Side-chain replacements in a nanobody against an acyl carrier protein

The target was the acyl carrier protein of Mycolicibacterium rhodesiae, or possibly one domain of it: MRYSTGSTPFLRPKPNNPNHTEGTTMETKALIQLDLVDWLIDRVAAYLNADPDTIETDKPFGDYGLDSVFALSLCTDLEYEFRILAEPTLAWDYPTIDDMAGHLTEDLGV

The starting binder was this nanobody, numbered sequentially along its chain: DVQLQASGGGSVQAGGSLRLSCVASQNMPSGRAMGWYRQVPGSQRERVALIADDYTNYAGSVEGRFTISRDNAKNSIYLQMNNLKPEDSAVYYCRALRGKIYWGQGTQVTVSS

Predicted starting complex, target first:
């Protein structure tokens, strides 16, 4: 485990602080969107068993041949990781990593 | 495609400072994320600092000692590294995200005690 800097602030849509002293970080929306883009790159790369460096964030999922199995897995992972209840049509409605990350950032209440 | 050229590495004694530079071959709008990563042999590449627009984020191990900055007119980012420690010794890589991930060539930083 090489990344042991404690709980990193990456992907912080689920507050777990009893005192809620963590301030709202509306000015960090761009950093939250970047974390979502990186997470989505890893999910697409894992599904394709491909190097993340080959994933294009503006290429439609359909052009990779990604199908309903990917879309369902993605919805499951979004709910588990971010407590987001995504519609099954998410990957068709927002068919690139960039489109989806932008949409999900707006849904997180920023 | 974006090409990234990193420079500024070298050898310094503990407590010293270095400034890394990374120049992108194309205009990088300020909202496009850029950053610095580092890797020691036998370990995975780890994030050191990120910048997007005016927002920055740092690994906890470098916070307060390192500062990332951007000069949009020169398509460049910088990493000012102060109070360097032997554990900061690594190959440092510049990264840009613009449609895909782009990496610069590494630049070696060696901090001797």

All structures and all shifts in binding described here were computed predictions, and none was checked by experiment.

The first mutant, G99Q/K100T in the binder's CDR3, was far less likely to bind, by the model, than its parent, the starting design. G99 had hydrogen bonded through its backbone to target T57, while K100 had only grazed target D53, I55 and E56. The mutant could not be placed reliably on the target, and neither replacement could be blamed alone. Both were dropped.

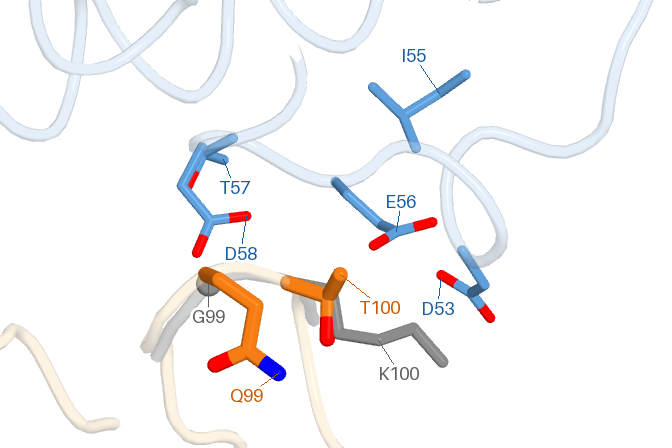
G99Q/K100T beside target D53, I55, E56, T57 and D58, with old side chains in gray, new ones in orange and target residues in blue. Throughout, dashed lines are the polar contacts of just the one model drawn; some don't hold up in repeat predictions, and the text doesn't count them.

L97D, also in CDR3, lowered predicted affinity sharply and was discarded. Leucine had rested against target V37, whereas aspartate left the binding arrangement uncertain. A carboxylate is costly to bury against a nonpolar side chain, and nearby target D38 may also have repelled it.

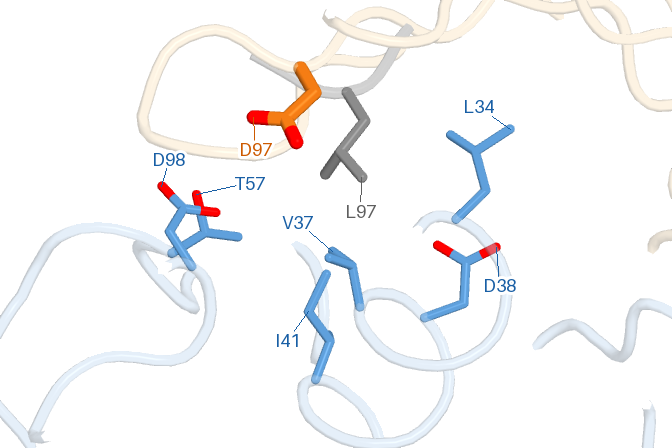
L97D with target L34, V37, D38, I41 and T57.

R32K/G99K, spanning CDR1 and CDR3, outperformed the parent in silico. Neither residue at binder position 32 made a lasting contact. K99 kept the backbone hydrogen bonds to target T57 and added packing and a salt bridge with target D58. The binder also shifted, and its K100 gained a hydrogen bond to the backbone of target D53. The new charge pair was a plausible cause, although the replacements were not tested separately. This mutant became the parent.

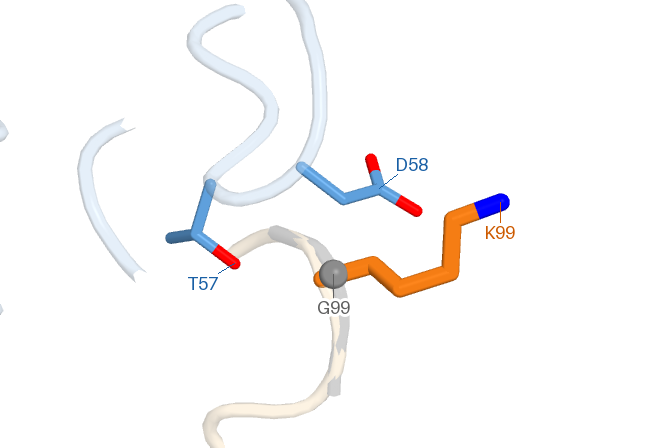
G99K with target T57 and D58.

With M34L in CDR1, predicted affinity was essentially unchanged. Neither methionine nor leucine engaged the target consistently, so this exchange of similar nonpolar residues probably had little bearing on the interface. The parent kept M34.

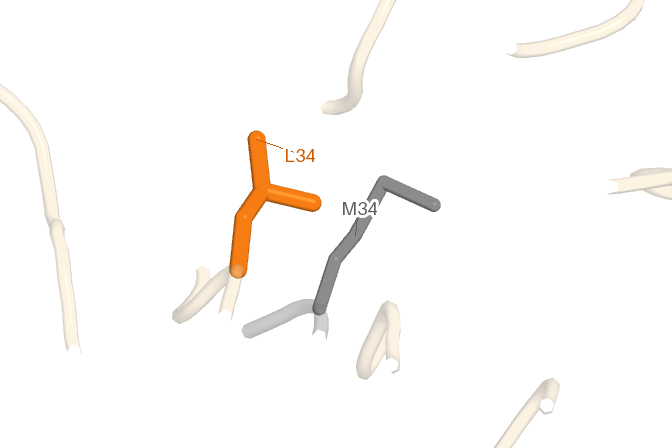
M34L, with no target residue near enough to be drawn.

Y55F/K99Y, in CDR2 and CDR3, performed on a par with the parent in silico and was not adopted. Binder Y55 had lain against target M26, E27 and A30, and phenylalanine met E27 and L31. Y99 kept a backbone hydrogen bond to target T57 and still leaned on D58, but without the salt bridge, while binder I101 gained contact with target D53. Either the salt bridge was dispensable or other changes offset its loss.

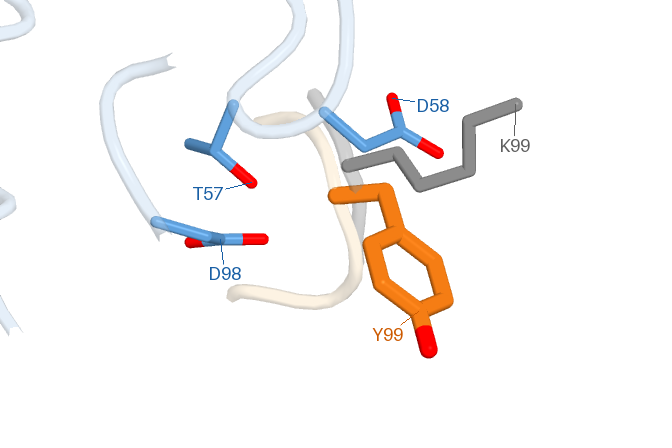
K99Y with target T57, D58 and D98.

The CDR2 mutant L50I/Y55R was about as likely to bind as the parent, by the model. I50 preserved the leucine's contact with target L34 and reached L31 as well. R55 lay along target E27 and hydrogen bonded to its backbone, but gave up the tyrosine's contacts with M26 and A30. Gains and losses may have balanced, and the parent stood.

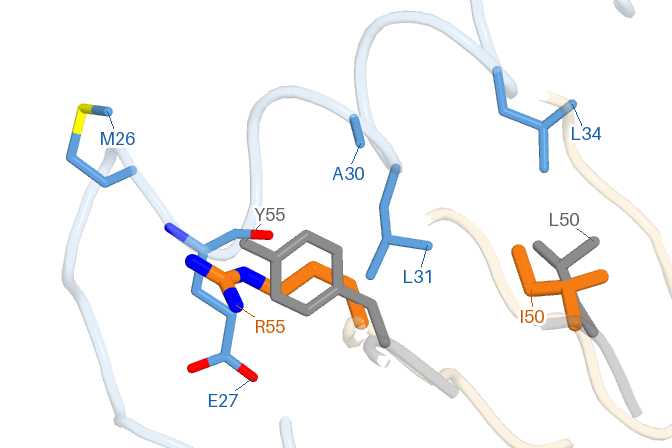
L50I/Y55R with target M26, E27, A30, L31 and L34.

K100R in CDR3 made no appreciable difference to predicted affinity and was not kept. The lysine's hydrogen bond to the backbone of target D53 disappeared, and arginine merely brushed target D53, I55 and E56. That bond apparently contributed little.

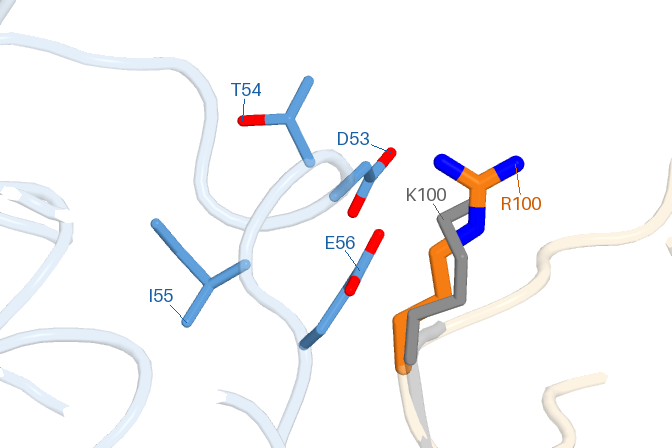
K100R with target D53, T54, I55 and E56.

R95K, in the same loop, greatly underperformed in silico. Arginine had formed a salt bridge with target D38, and with lysine no dependable complex emerged. Since the charge was conserved, the site probably relied on the longer reach of arginine or on its flat guanidinium group, which can engage both oxygens of a carboxylate. R95 stayed.

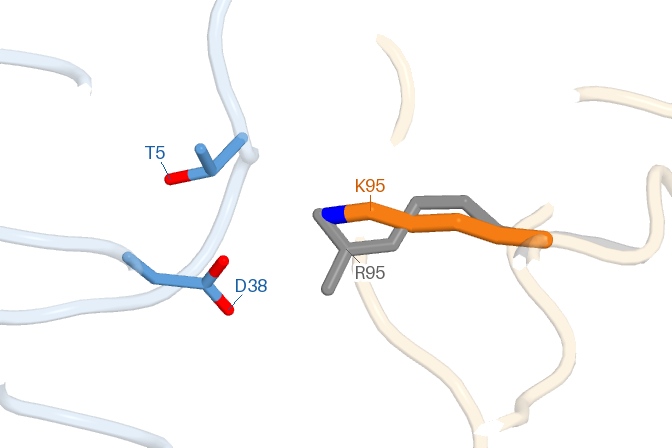
R95K with target T5 and D38.

Predicted affinity was much lower for I101L in CDR3, which was rejected. Isoleucine had packed against target I41, but the leucine mutant had no well-defined position on the target. These side chains are equal in size and differ in branching, which suggests that shape mattered here beyond hydrophobicity.

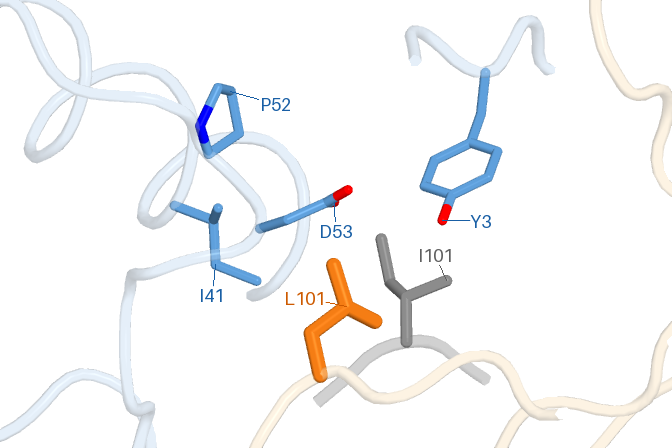
I101L with target Y3, I41, P52 and D53.

Y55E/I101G was far less likely to bind, by the model, and was set aside. In the parent, Y55 had covered target M26, E27 and A30, and I101 had met target I41, but the mutant's contacts could not be assigned with confidence. Glycine removed a nonpolar side chain, and glutamate may have been repelled by target E27. Given the result with I101L, the glycine might have been enough, but neither replacement was isolated.

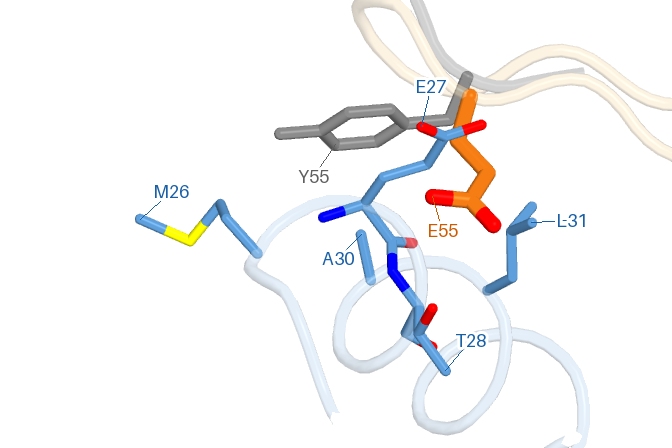
Y55E with target M26, E27, T28, A30 and L31.

Y55I in CDR2 raised predicted affinity. The contacts of this position moved from target M26, E27 and A30 to E27 and L31. Elsewhere, binder I101 gained contact with target D53, while binder L50 and L97 lost their packing against target L34 and V37, respectively. A compact aliphatic side chain may have fitted the helix near target L31 better than a ring, although the contacts alone did not explain the gain, since phenylalanine had reached the same residues. The parent now carried R32K/Y55I/G99K.

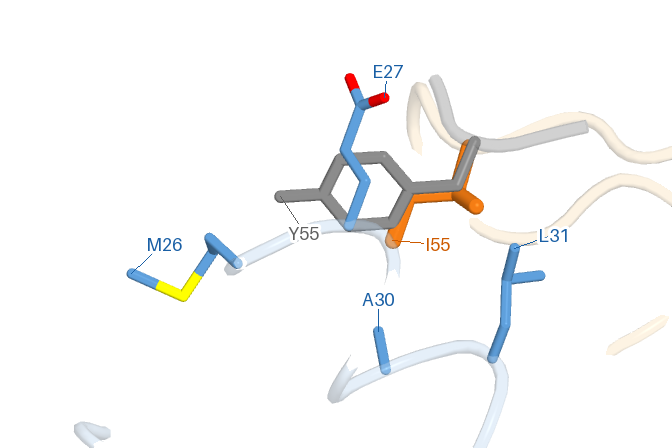
Y55I with target M26, E27, A30 and L31.

K100R was tried again on this parent and roughly matched it in silico. This time arginine traded the hydrogen bond to the backbone of target D53 for packing and a salt bridge with target E56. Surface charge pairs compete with water and often yield little net energy, as may have happened here. Lysine was retained.

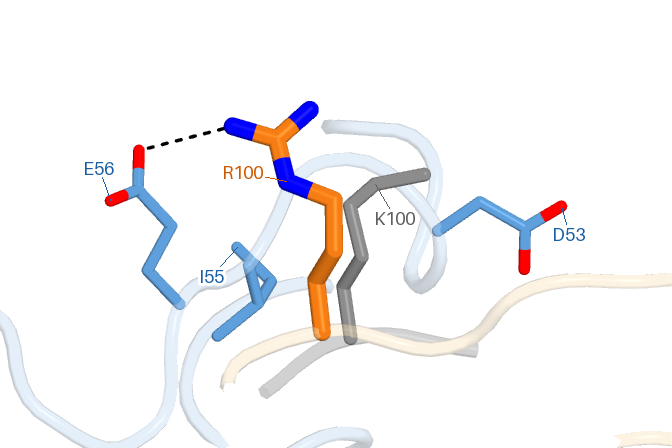
K100R with target D53, I55 and E56.

N57D in CDR2 left predicted affinity about where it was and was not carried forward. Aspartate sat against target L31 as asparagine had, and binder L50 regained contact with target L34. The two side chains have nearly the same shape, and the added charge seemed to be tolerated.

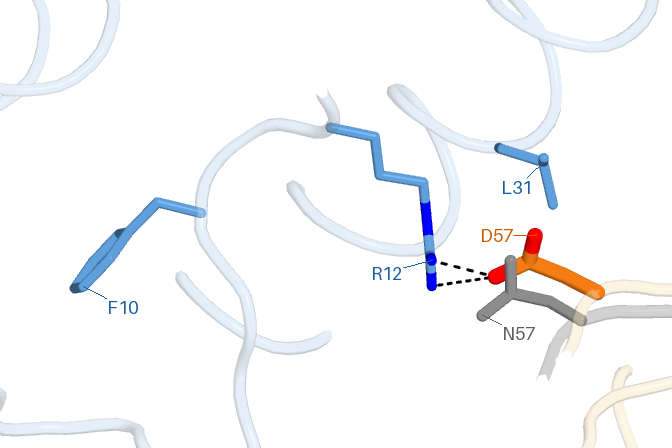
N57D with target F10, R12 and L31.

By the model, A52G in CDR2 was neither more nor less likely to bind. Alanine had scarcely reached target L34, and glycine made no persistent contact. The binder shifted, so that its K32 hydrogen bonded to target T57 and formed a salt bridge with target D98. Its I55 picked up target A30, while its I101 lost target D53. The rearrangement brought no evident advantage, and A52 remained.

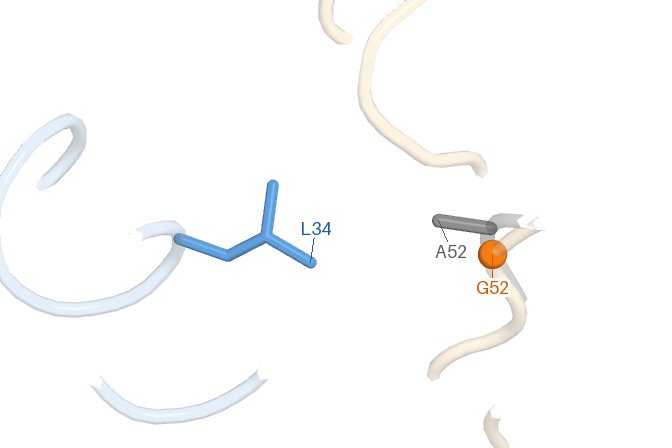
A52G with target L34.

I55F/I101P underperformed the parent in silico by a wide margin and was discarded. F55 touched target E27 and A30 rather than E27 and L31, and P101 kept target I41 and D53 but lost T5. Binder L50 and K100 gained packing against target L34 and E56, respectively, yet the salt bridges from binder R47 to target D38 and from binder K99 to target D58 were gone. Proline restricts the backbone and may have distorted CDR3, though the phenylalanine could have shared the blame.

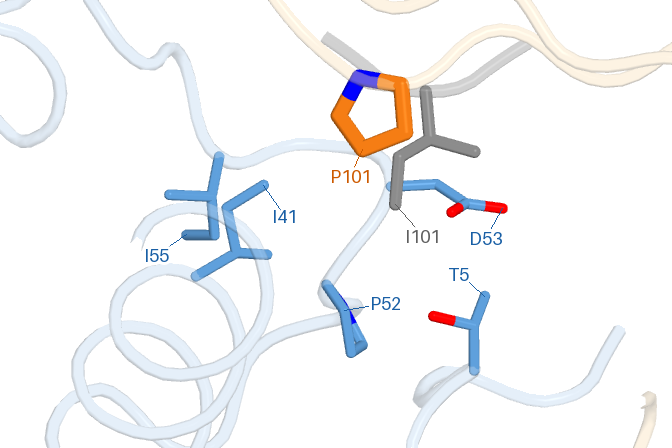
I101P with target T5, I41, P52, D53 and I55.

L97T in CDR3 gave much lower predicted affinity and was not kept. In this parent, leucine only skimmed target V37, D38, I41 and T57, yet with threonine no trustworthy placement was found. Such light contacts did not account for so large a loss. Taken with L97D, the result suggested that leucine shielded a nonpolar patch or supported the loop in a way that smaller, polar residues could not.

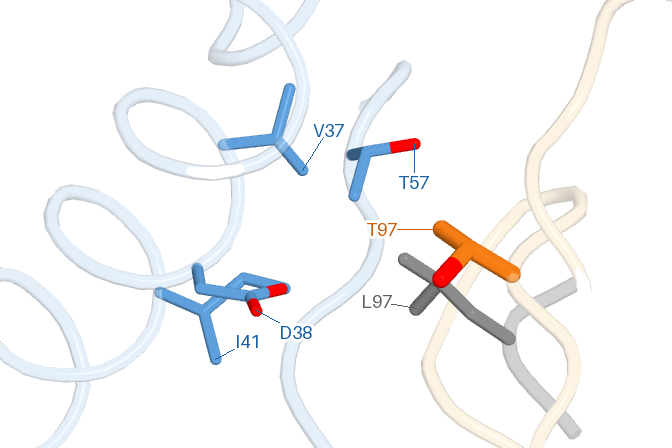
L97T with target V37, D38, I41 and T57.

The best design overall was R32K/Y55I/G99K, with a confidently modelled interface and far higher predicted affinity than the starting nanobody. Its sequence was: DVQLQASGGGSVQAGGSLRLSCVASQNMPSGKAMGWYRQVPGSQRERVALIADDITNYAGSVEGRFTISRDNAKNSIYLQMNNLKPEDSAVYYCRALRKKIYWGQGTQVTVSS

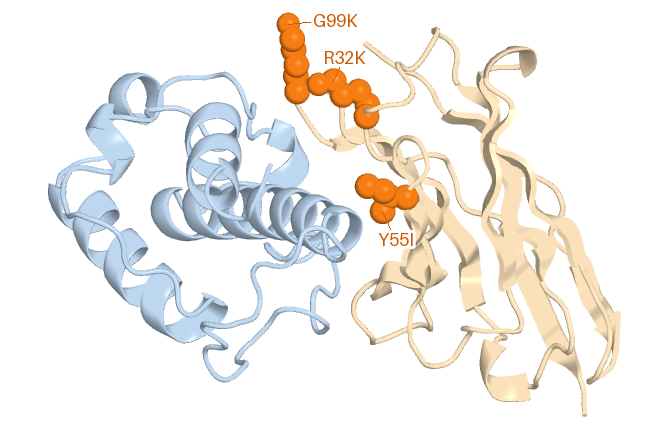
The whole final complex, with the target in pale blue, the binder in pale orange and the side chains changed by R32K/Y55I/G99K as orange spheres.

The predictions favored a binder that met this target's acidic residues with basic side chains and its nonpolar helix surface with aliphatic ones. Binder R95 paired with target D38, and framework R47 with target D35 and D38. Binder A33, I55 and I101 rested on target L34, L31 and I41, respectively, and binder W103 hydrogen bonded to target D53. At binder position 99, the backbone held target T57, and lysine added a salt bridge to target D58, although tyrosine was tolerated in one double mutant.

The preferred choices in the binder were therefore arginine at 95, leucine at 97, isoleucine at 55 and 101, and lysine at 99 together with lysine at 32. Positions 34, 50, 52, 57 and 100 accepted the modest replacements tried, without benefit. The predictions argued against small polar or acidic residues at 97, against glycine or proline at 101 on the evidence of double mutants, and even against the conservative exchanges to lysine at 95 and leucine at 101.